Shaping a nanobody against a DUF2808 domain-containing protein

The starting design is a 126-residue nanobody that rests against the strands of a DUF2808 domain-containing protein from Pleurocapsales. Every structure and every effect on binding here is computed, not measured. Numbering runs sequentially along each chain and follows no antibody scheme.

Target: MKKLLIYTSVLSLILAGIPTKILAKDSHGIEGTSHIIGAGAFPFKRLRASHPNHYLRIHVQGQAISSLTIELPEAMTIKDGVKVTDETGTELKPKVTLDPEKVTLAFAQPIAPDTTLSIKLKDVHRERFIIRTLMYRINVLKVGMEREVSLGVARIHTD

Starting nanobody: QVQLVESGGGLVQAGGSLRLSCAVSGRTFFNLAIGWFRQAPGKEREFVAGIEVIFGNTYVADSAKGRFTISRDNAKNSVYLQMDSLKPEDTALYYCAATTSLSFDYQELFSNMDYWGQGTQVTVSS

Structure prediction before any mutation:
């Protein structure tokens, strides 16, 4: 019955009436590999004094992952760390490495397929707040592999 | 696959309070955004308040700000609408609804809900 498929940065596409049965979502290629479900910011205000949290949601499929890397847009800083939670509400506590250009999440226990990760980037500060679309490149390291695989780009509109 | 059951409606005097509950069954409670909507006779359904469950971000319509508060109880897979300072114009059938969309523009988020409860009546007498 229900389709729990959310594509990254497709707020307008999803809201444009795809609840009919895409179903695309048991689309084999997308459903069979890890992918970005969605992204957003809260509070949604564009005012300079607002330092929102940014949120990313990733569906892990196929091989388990041992780490996830988020390449950060230029001229932004995450001031209050990163929180990661699975779909059962359990907080995962990866080792977080926070560099100016990227965030790396290393999981002591690999994240199994069919897990949904919700990632909260806390207290985001931007130097150029007139830019209305932020792009995060997401990469994962699969168990047994030495090189990351790109999941693509998550887009956050900051109207 | 997701079922929503509202409760807590009833008859109350103007100035009074009610707390509505939305119990969620199904495995994906934490992936949901849940909203309260209301529909008075002869009017279109309108958004009242909403919450994104995993992180607790909330949204409240202008007509309800300062009077209504939305919250969650993760142990009971439930979302609550606390309604204070009730007015006769708050009389309506109140629904909870849910979606798995991850959008924080509430106009986009709450215009496309996937699951709906059956509603609970709130009647505010003058």
């Amino acid at each position: 019955m229900k389709k729990l498929l959310i594509y990254t940065s497709v707020l307008s596409l999803i809201l444009a009436g795809i609840p009919t049965k895409i179903l695309a979502k048991d689309s084999h290629g997308i459903e069979g590999t890890s992918h970005i479900i969605g992204a957003g910011a809260f509070p949604f205000k564009r005012l300079r004094a607002s330092h929102p949290n940014h949120y990313l949601r990733i569906h892990v499929q196929g091989q388990a992952i041992s780490s996830l890397t988020i390449e950060l847009p230029e001229a932004m800083t995450i001031k209050d760390g990163v929180k990661v939670t699975d779909e059962t509400g359990t907080e995962l506590k990866p080792k977080v490495t926070l560099d100016p250009e990227k965030v790396t999440l290393a999981f002591a226990q690999p994240i199994a397929p069919d897990t949904t990760l919700s990632i909260k980037l806390k207290d985001v500060h931007r130097e150029r707040f007139i830019i209305r679309t932020l792009m995060y490149r997401i990469n994962v390291l699969k168990v047994g592999m030495e090189r990351e695989v790109s999941l693509g780009v998550a887009r956050i509109h900051t109207d | 696959q997701v079922q929503l059951v509202e409760s807590g409606g009833g008859l109350v005097q103007a100035g009074g309070s009610l707390r509505l509950s939305c119990a969620v069954s199904g495995r994906t409670f934490f992936n949901l955004a849940i909203g309260w909507f209301r529909q008075a006779p002869g009017k279109e359904r309108e958004f009242v308040a909403g919450i994104e469950v995993i992180f607790g971000n909330t949204y409240v319509a202008d007509s309800a700000k300062g009077r209504f508060t939305i919250s969650r109880d993760n142990a009971k897979n439930s979302v609550y609408l606390q309604m204070d300072s009730l007015k006769p114009e708050d009389t309506a059938l109140y629904y909870c609804a849910a979606t798995t969309s991850l959008s924080f523009d509430y106009q986009e988020l709450f215009s496309n809900m996937d699951y709906w409860g059956q509603g609970t009546q709130v009647t505010v007498s003058s």

In CDR1, Phe30 lies on a target loop at Thr88 and Gly89. In CDR2, Ile54 meets target Thr85 and Ser118, and Phe55 covers target Tyr55, Ser118 and Lys120. Binder Asn57 hydrogen-bonds to target Tyr55 and, like binder Tyr59, leans on target Phe42. In CDR3, Leu102 touches target Gly38 and Arg57, Phe104 touches target Gly40, and Asp105 touches target Phe44.

1. Y59K is predicted to stabilize the complex and is carried into the reference, meaning the best design so far. The flexible CDR2 lysine gives up the tyrosine's contact with target Phe42 and finds no steady partner. The pose shifts: binder Tyr106 takes up Phe42, and binder Asp105 leaves target Phe44. The gain may come from this reseating.

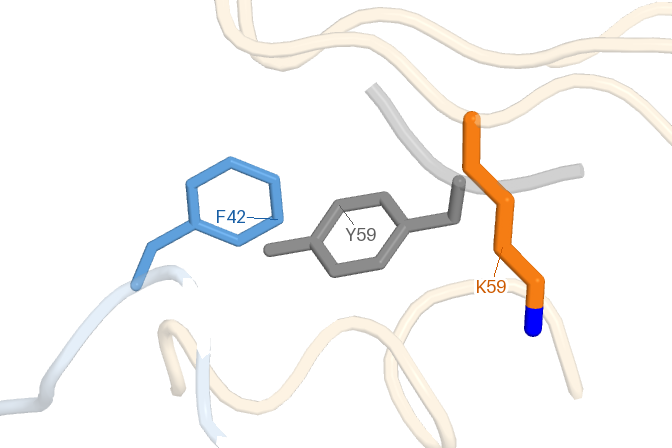
Y59K beside target Phe42, with the old side chain gray, the new one orange and the target blue. In every panel, a dashed line is a polar contact in that particular model; the description keeps to bonds found in a majority of the models.

2. With F104W, the binder's hold is expected to loosen, so the reference stands. In the shifted pose, Phe104 lies against target Ala39, Tyr55 and Arg57. The larger tryptophan keeps these and adds Gly40, so the contacts do not explain the loss.

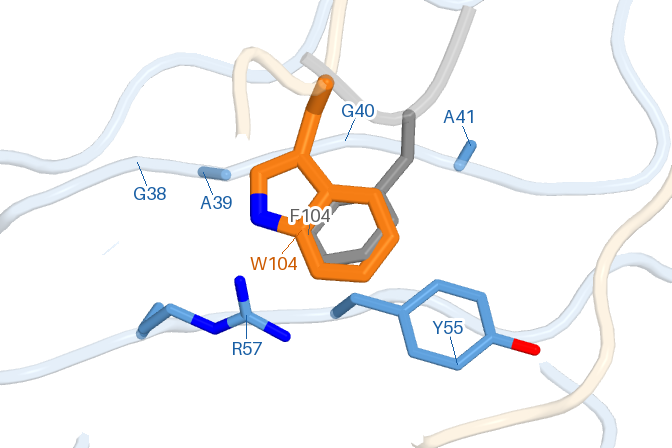
F104W with target Gly38 to Ala41, Tyr55 and Arg57.

3. L102A/Y106G sends predicted binding sharply downward and is dropped. Binder Leu102 touches target Ile37 in the reference, and Tyr106 touches target Phe42, but the variant cannot be placed reliably. Trimming both CDR3 side chains probably removes too much nonpolar surface, and glycine may also slacken the loop.

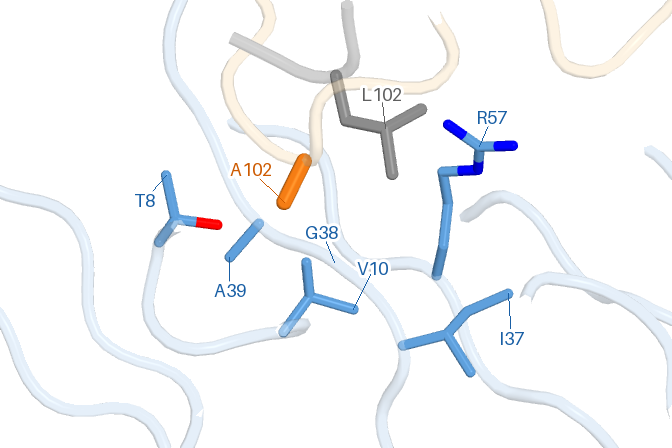
L102A with target residues including Ile37, Gly38, Ala39 and Arg57.

4. Judged against the reference, F30Y/Y106L confers diminished predicted binding and is set aside. Binder Tyr30 covers target Glu87, Thr88 and Gly89 as phenylalanine does, and Leu106 still meets target Phe42. The partners are unchanged, leaving it unclear whether the added hydroxyl or the lost ring matters.

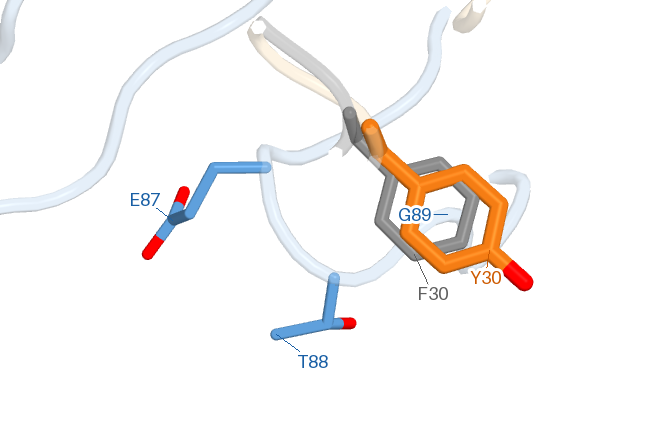
F30Y against target Glu87, Thr88 and Gly89.

5. The N57E/L102I variant is predicted to lose much affinity and is discarded. No dependable pose emerges. Glutamate puts a longer, charged side chain where Asn57 meets target Phe42 and Tyr55, while isoleucine changes the branching beside target Ile37. Either could spoil the fit.

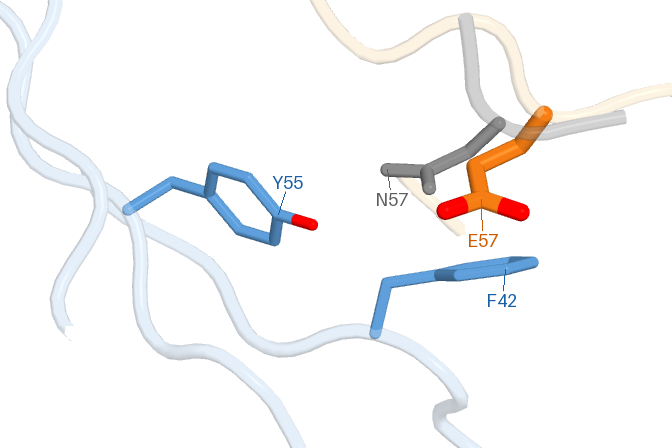
N57E beside target Phe42 and Tyr55.

6. Following S101V/L102T/F104W, the modelled complex is more stable, and all three mutations enter the reference. Binder Ser101 has no steady partner, whereas Val101 hydrogen-bonds through its backbone to target Arg57. Thr102 trades leucine's contact with target Ile37 for a backbone-to-backbone hydrogen bond with target Ala39. Trp104 adds target Gly40 and Phe42 to phenylalanine's contacts, and binder Asn31 gains a hydrogen bond to Arg57. Valine and threonine favor extended backbones, which may help the loop seat the tryptophan that fares worse alone.

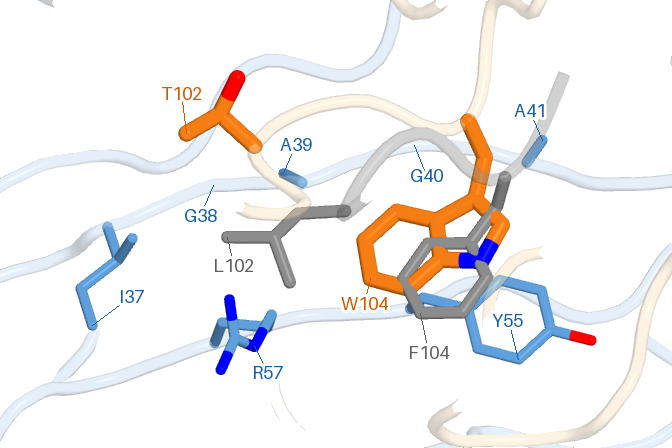
F104W and L102T with target Ile37 to Ala41, Tyr55 and Arg57.

7. N31D/W104F is predicted to destabilize the complex greatly and is not kept. It changes the CDR1 amide that bonds to target Arg57 and shrinks the ring lying across target Ala39, Gly40 and Phe42. Aspartate might seem a natural partner for arginine, but there is no trustworthy pose to examine.

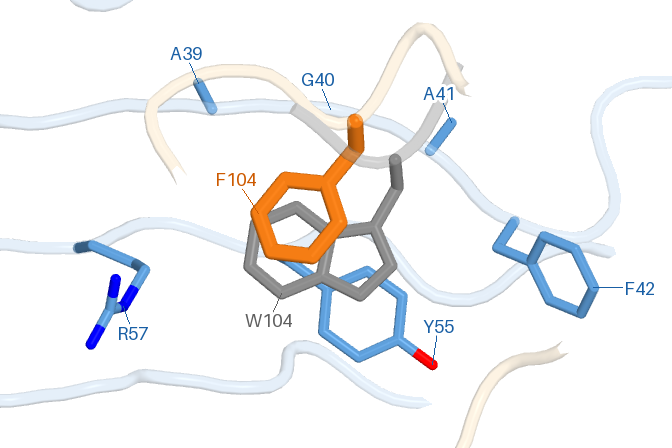
W104F with target Ala39 to Phe42, Tyr55 and Arg57.

8. With Y106I/N112D/Y115F, the hold is expected to loosen greatly, so the reference stays. Binder Ile106 keeps target Phe42 and adds Phe44, while CDR3 positions 112 and 115 have no steady partner before or after. The pose shifts, and the binder loses both Thr102's bond to target Ala39 and Trp104's contact with Phe42, which may account for the decline.

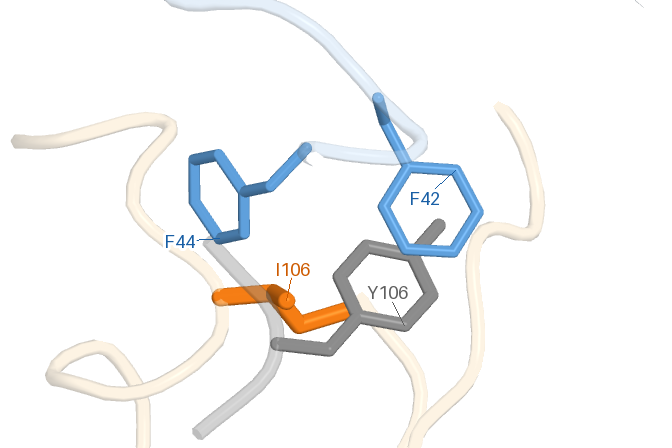
Y106I beside target Phe42 and Phe44.

9. F55Y/D114K moves predicted binding downward and is dropped. The binder's new tyrosine retains target Tyr55, Ser118 and Lys120 and hydrogen-bonds to the Ser118 backbone, but loses target Lys83. That bond may not repay the cost of stripping water from a hydroxyl. Binder position 114 stays out of steady contact, though its charge reversal could act indirectly.

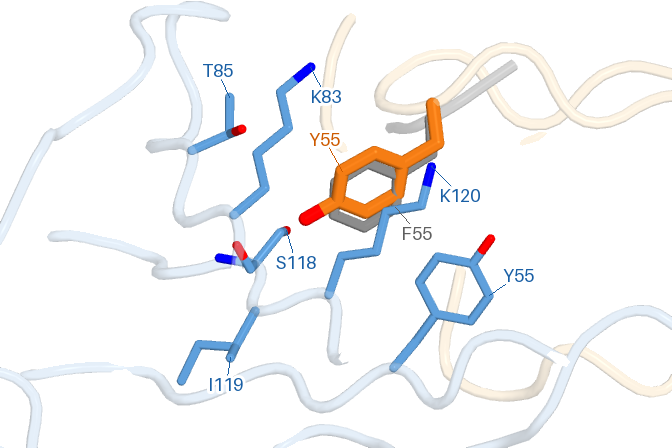
F55Y among target Tyr55, Lys83, Thr85 and Ser118 to Lys120.

10. Against the reference, F30S/F55Q/T58I confers far weaker predicted binding and is discarded. The variant has no reliable placement. Polar side chains replace the rings covering target Glu87 to Gly89 and the patch around target Ser118, plausibly removing two anchors. Binder Thr58 only grazes target Phe42, but its mutation may contribute too.

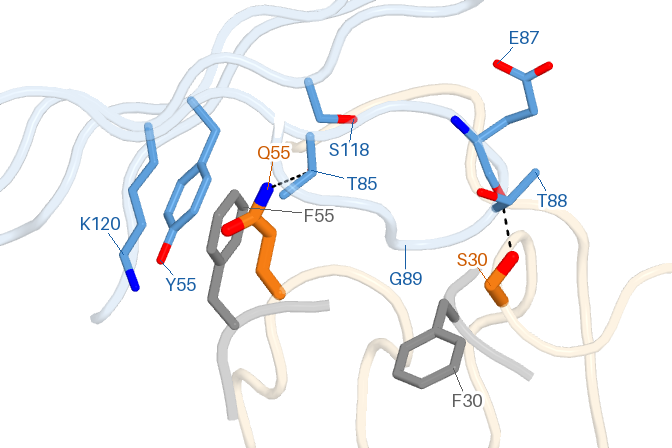
F55Q and F30S with target Tyr55, Thr85, Glu87 to Gly89, Ser118 and Lys120.

11. The W104F variant is predicted to lose affinity, so tryptophan stays. Phenylalanine keeps target Ala39, Gly40, Tyr55 and Arg57 but misses Phe42, and binder Thr102 loses its backbone bond to Ala39. This reverses the preference in variant 2, suggesting that the better ring depends on binder positions 101 and 102. The loss is also milder than in variant 7, implying that N31D adds harm there.

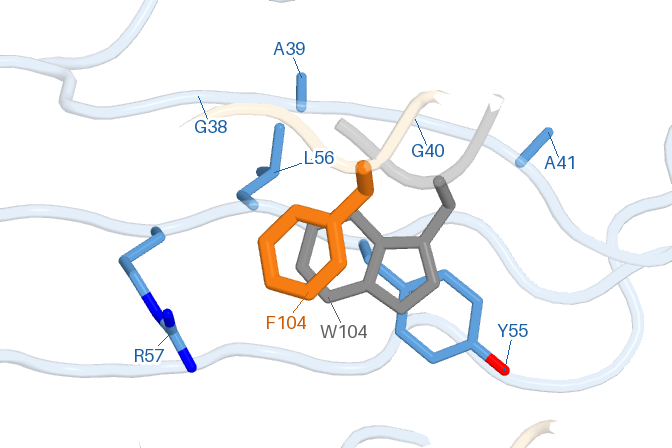
W104F with target Gly38 to Ala41 and Tyr55 to Arg57.

12. Following N57Y, the modelled complex is far less stable, and asparagine is retained. This mutation alone leaves the pose uncertain. The small amide fits against target Phe42 while hydrogen-bonding to target Tyr55, and a bulky ring probably cannot do both.

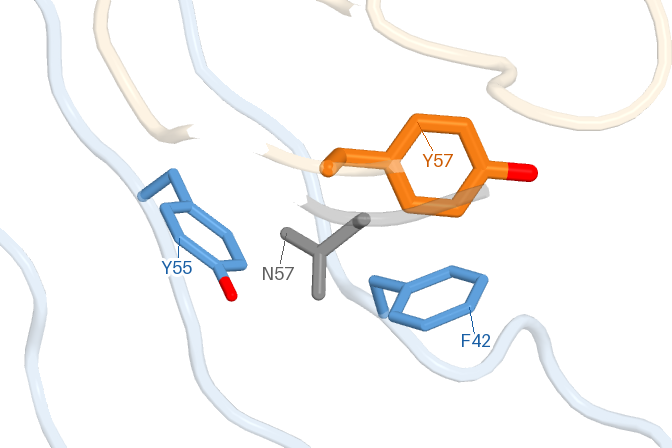
N57Y beside target Phe42 and Tyr55.

13. S103T/Y106M is predicted to stabilize the complex and joins the reference. Binder Thr103, like serine, only brushes target Ala39, and Met106 replaces tyrosine on target Phe42, which binder Trp104 now leaves. Target Arg57 exchanges its bond to the binder's Asn31 side chain for bonds to the backbones of Phe30 and Asn31. Flexible methionine may let the loops settle, but neither mutation is tested alone.

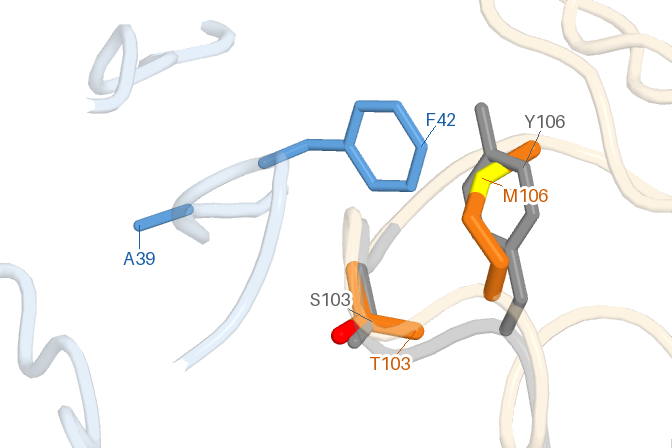
Y106M and S103T with target Ala39 and Phe42.

14. With I54Y/V101I, the hold is expected to loosen severely, so the reference stands. Binder Ile54 sits against target Thr85 and Ser118, and the Val101 backbone bonds to target Arg57. Both side chains grow and no convincing pose results, which suggests crowding at one site or both.

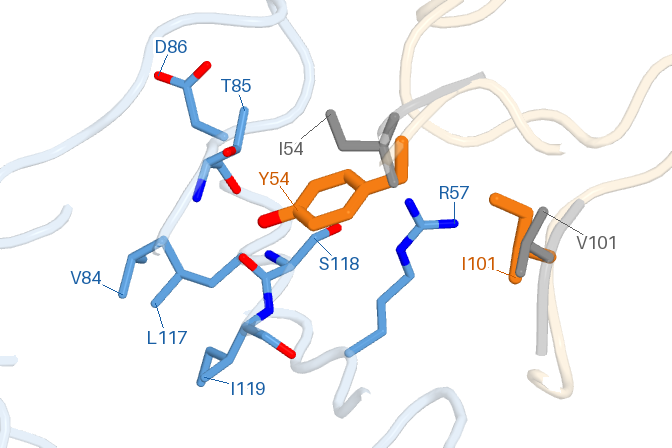
I54Y and V101I laid onto the earlier design's pose, with target Arg57, Val84 to Asp86 and Leu117 to Ile119.

15. N31D/V101L/M106E sends predicted binding steeply downward and is dropped. Binder Asp31 forms a salt bridge with target Arg57 in place of a backbone bond, while Leu101 keeps its own backbone bond there. Binder Glu106 stays on target Phe42 and bonds to the Phe44 backbone, and binder Leu109 also reaches Phe42. These attractive contacts do not explain the loss, though partly burying two new charges may be costly.

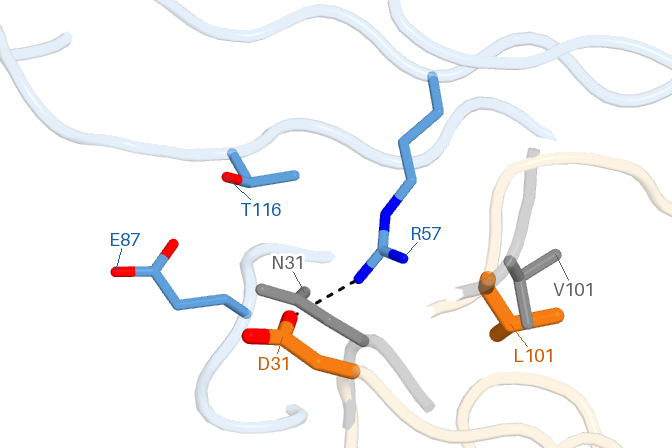
N31D and V101L with target Arg57, Glu87 and Thr116.

16. Judged against the reference, I54V/K59Y confers improved predicted binding and is kept. The smaller Val54 still meets target Thr85 and Ser118, and the restored Tyr59, like the lysine, has no steady partner. The pose shifts, perhaps to a better fit, but the contacts do not reveal which CDR2 mutation helps.

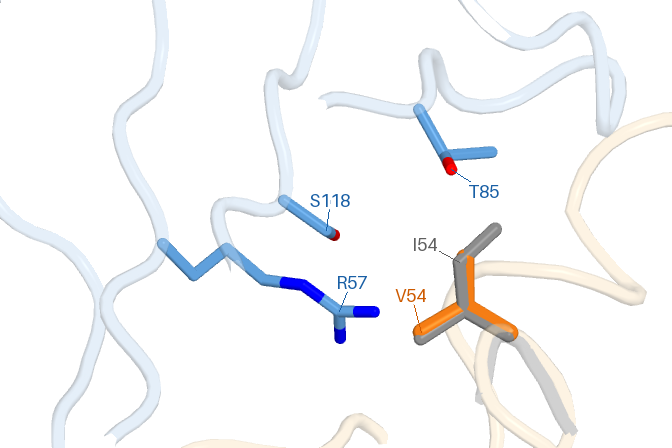
I54V with target Arg57, Thr85 and Ser118, the old binder laid onto the new pose.

Variant 16 is the best design overall and is predicted to bind far better than the start. It carries I54V/S101V/L102T/S103T/F104W/Y106M.

Final nanobody: QVQLVESGGGLVQAGGSLRLSCAVSGRTFFNLAIGWFRQAPGKEREFVAGIEVVFGNTYVADSAKGRFTISRDNAKNSVYLQMDSLKPEDTALYYCAATTVTTWDMQELFSNMDYWGQGTQVTVSS

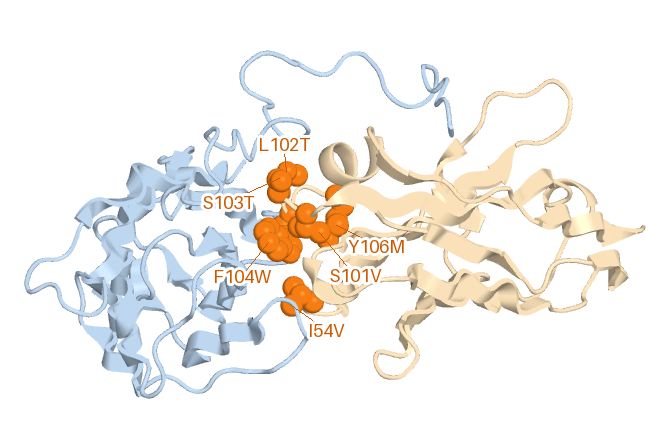
The whole final complex, with the target pale blue, the binder pale orange and side chains that differ from the start as orange spheres.

Against this target, the predictions favor nonpolar side chains arranged around backbone hydrogen bonds. The binder's Phe30 covers the target's Glu87 to Gly89 loop, Phe55 and a compact Val54 cover the strands around target Ser118, and a flexible Met106 meets target Phe42. Binder position 57 suits a small neutral amide that bonds to target Tyr55. The backbones of binder residues 30, 31 and 101 engage target Arg57, and that of residue 102 pairs with target Ala39. Trp104 lies over target Ala39, Gly40 and Tyr55, and is favored when the beta-branched Val101 and Thr102 accompany it.

The predictions disfavor tyrosine at binder position 57 and aspartate at 31, even where a salt bridge forms. Less certainly, because the mutations come in groups, they argue against more polar replacements for Phe30 and Phe55, added bulk at 54 and 101, acids at 57 and 106, and stripping the side chains from 102 and 106.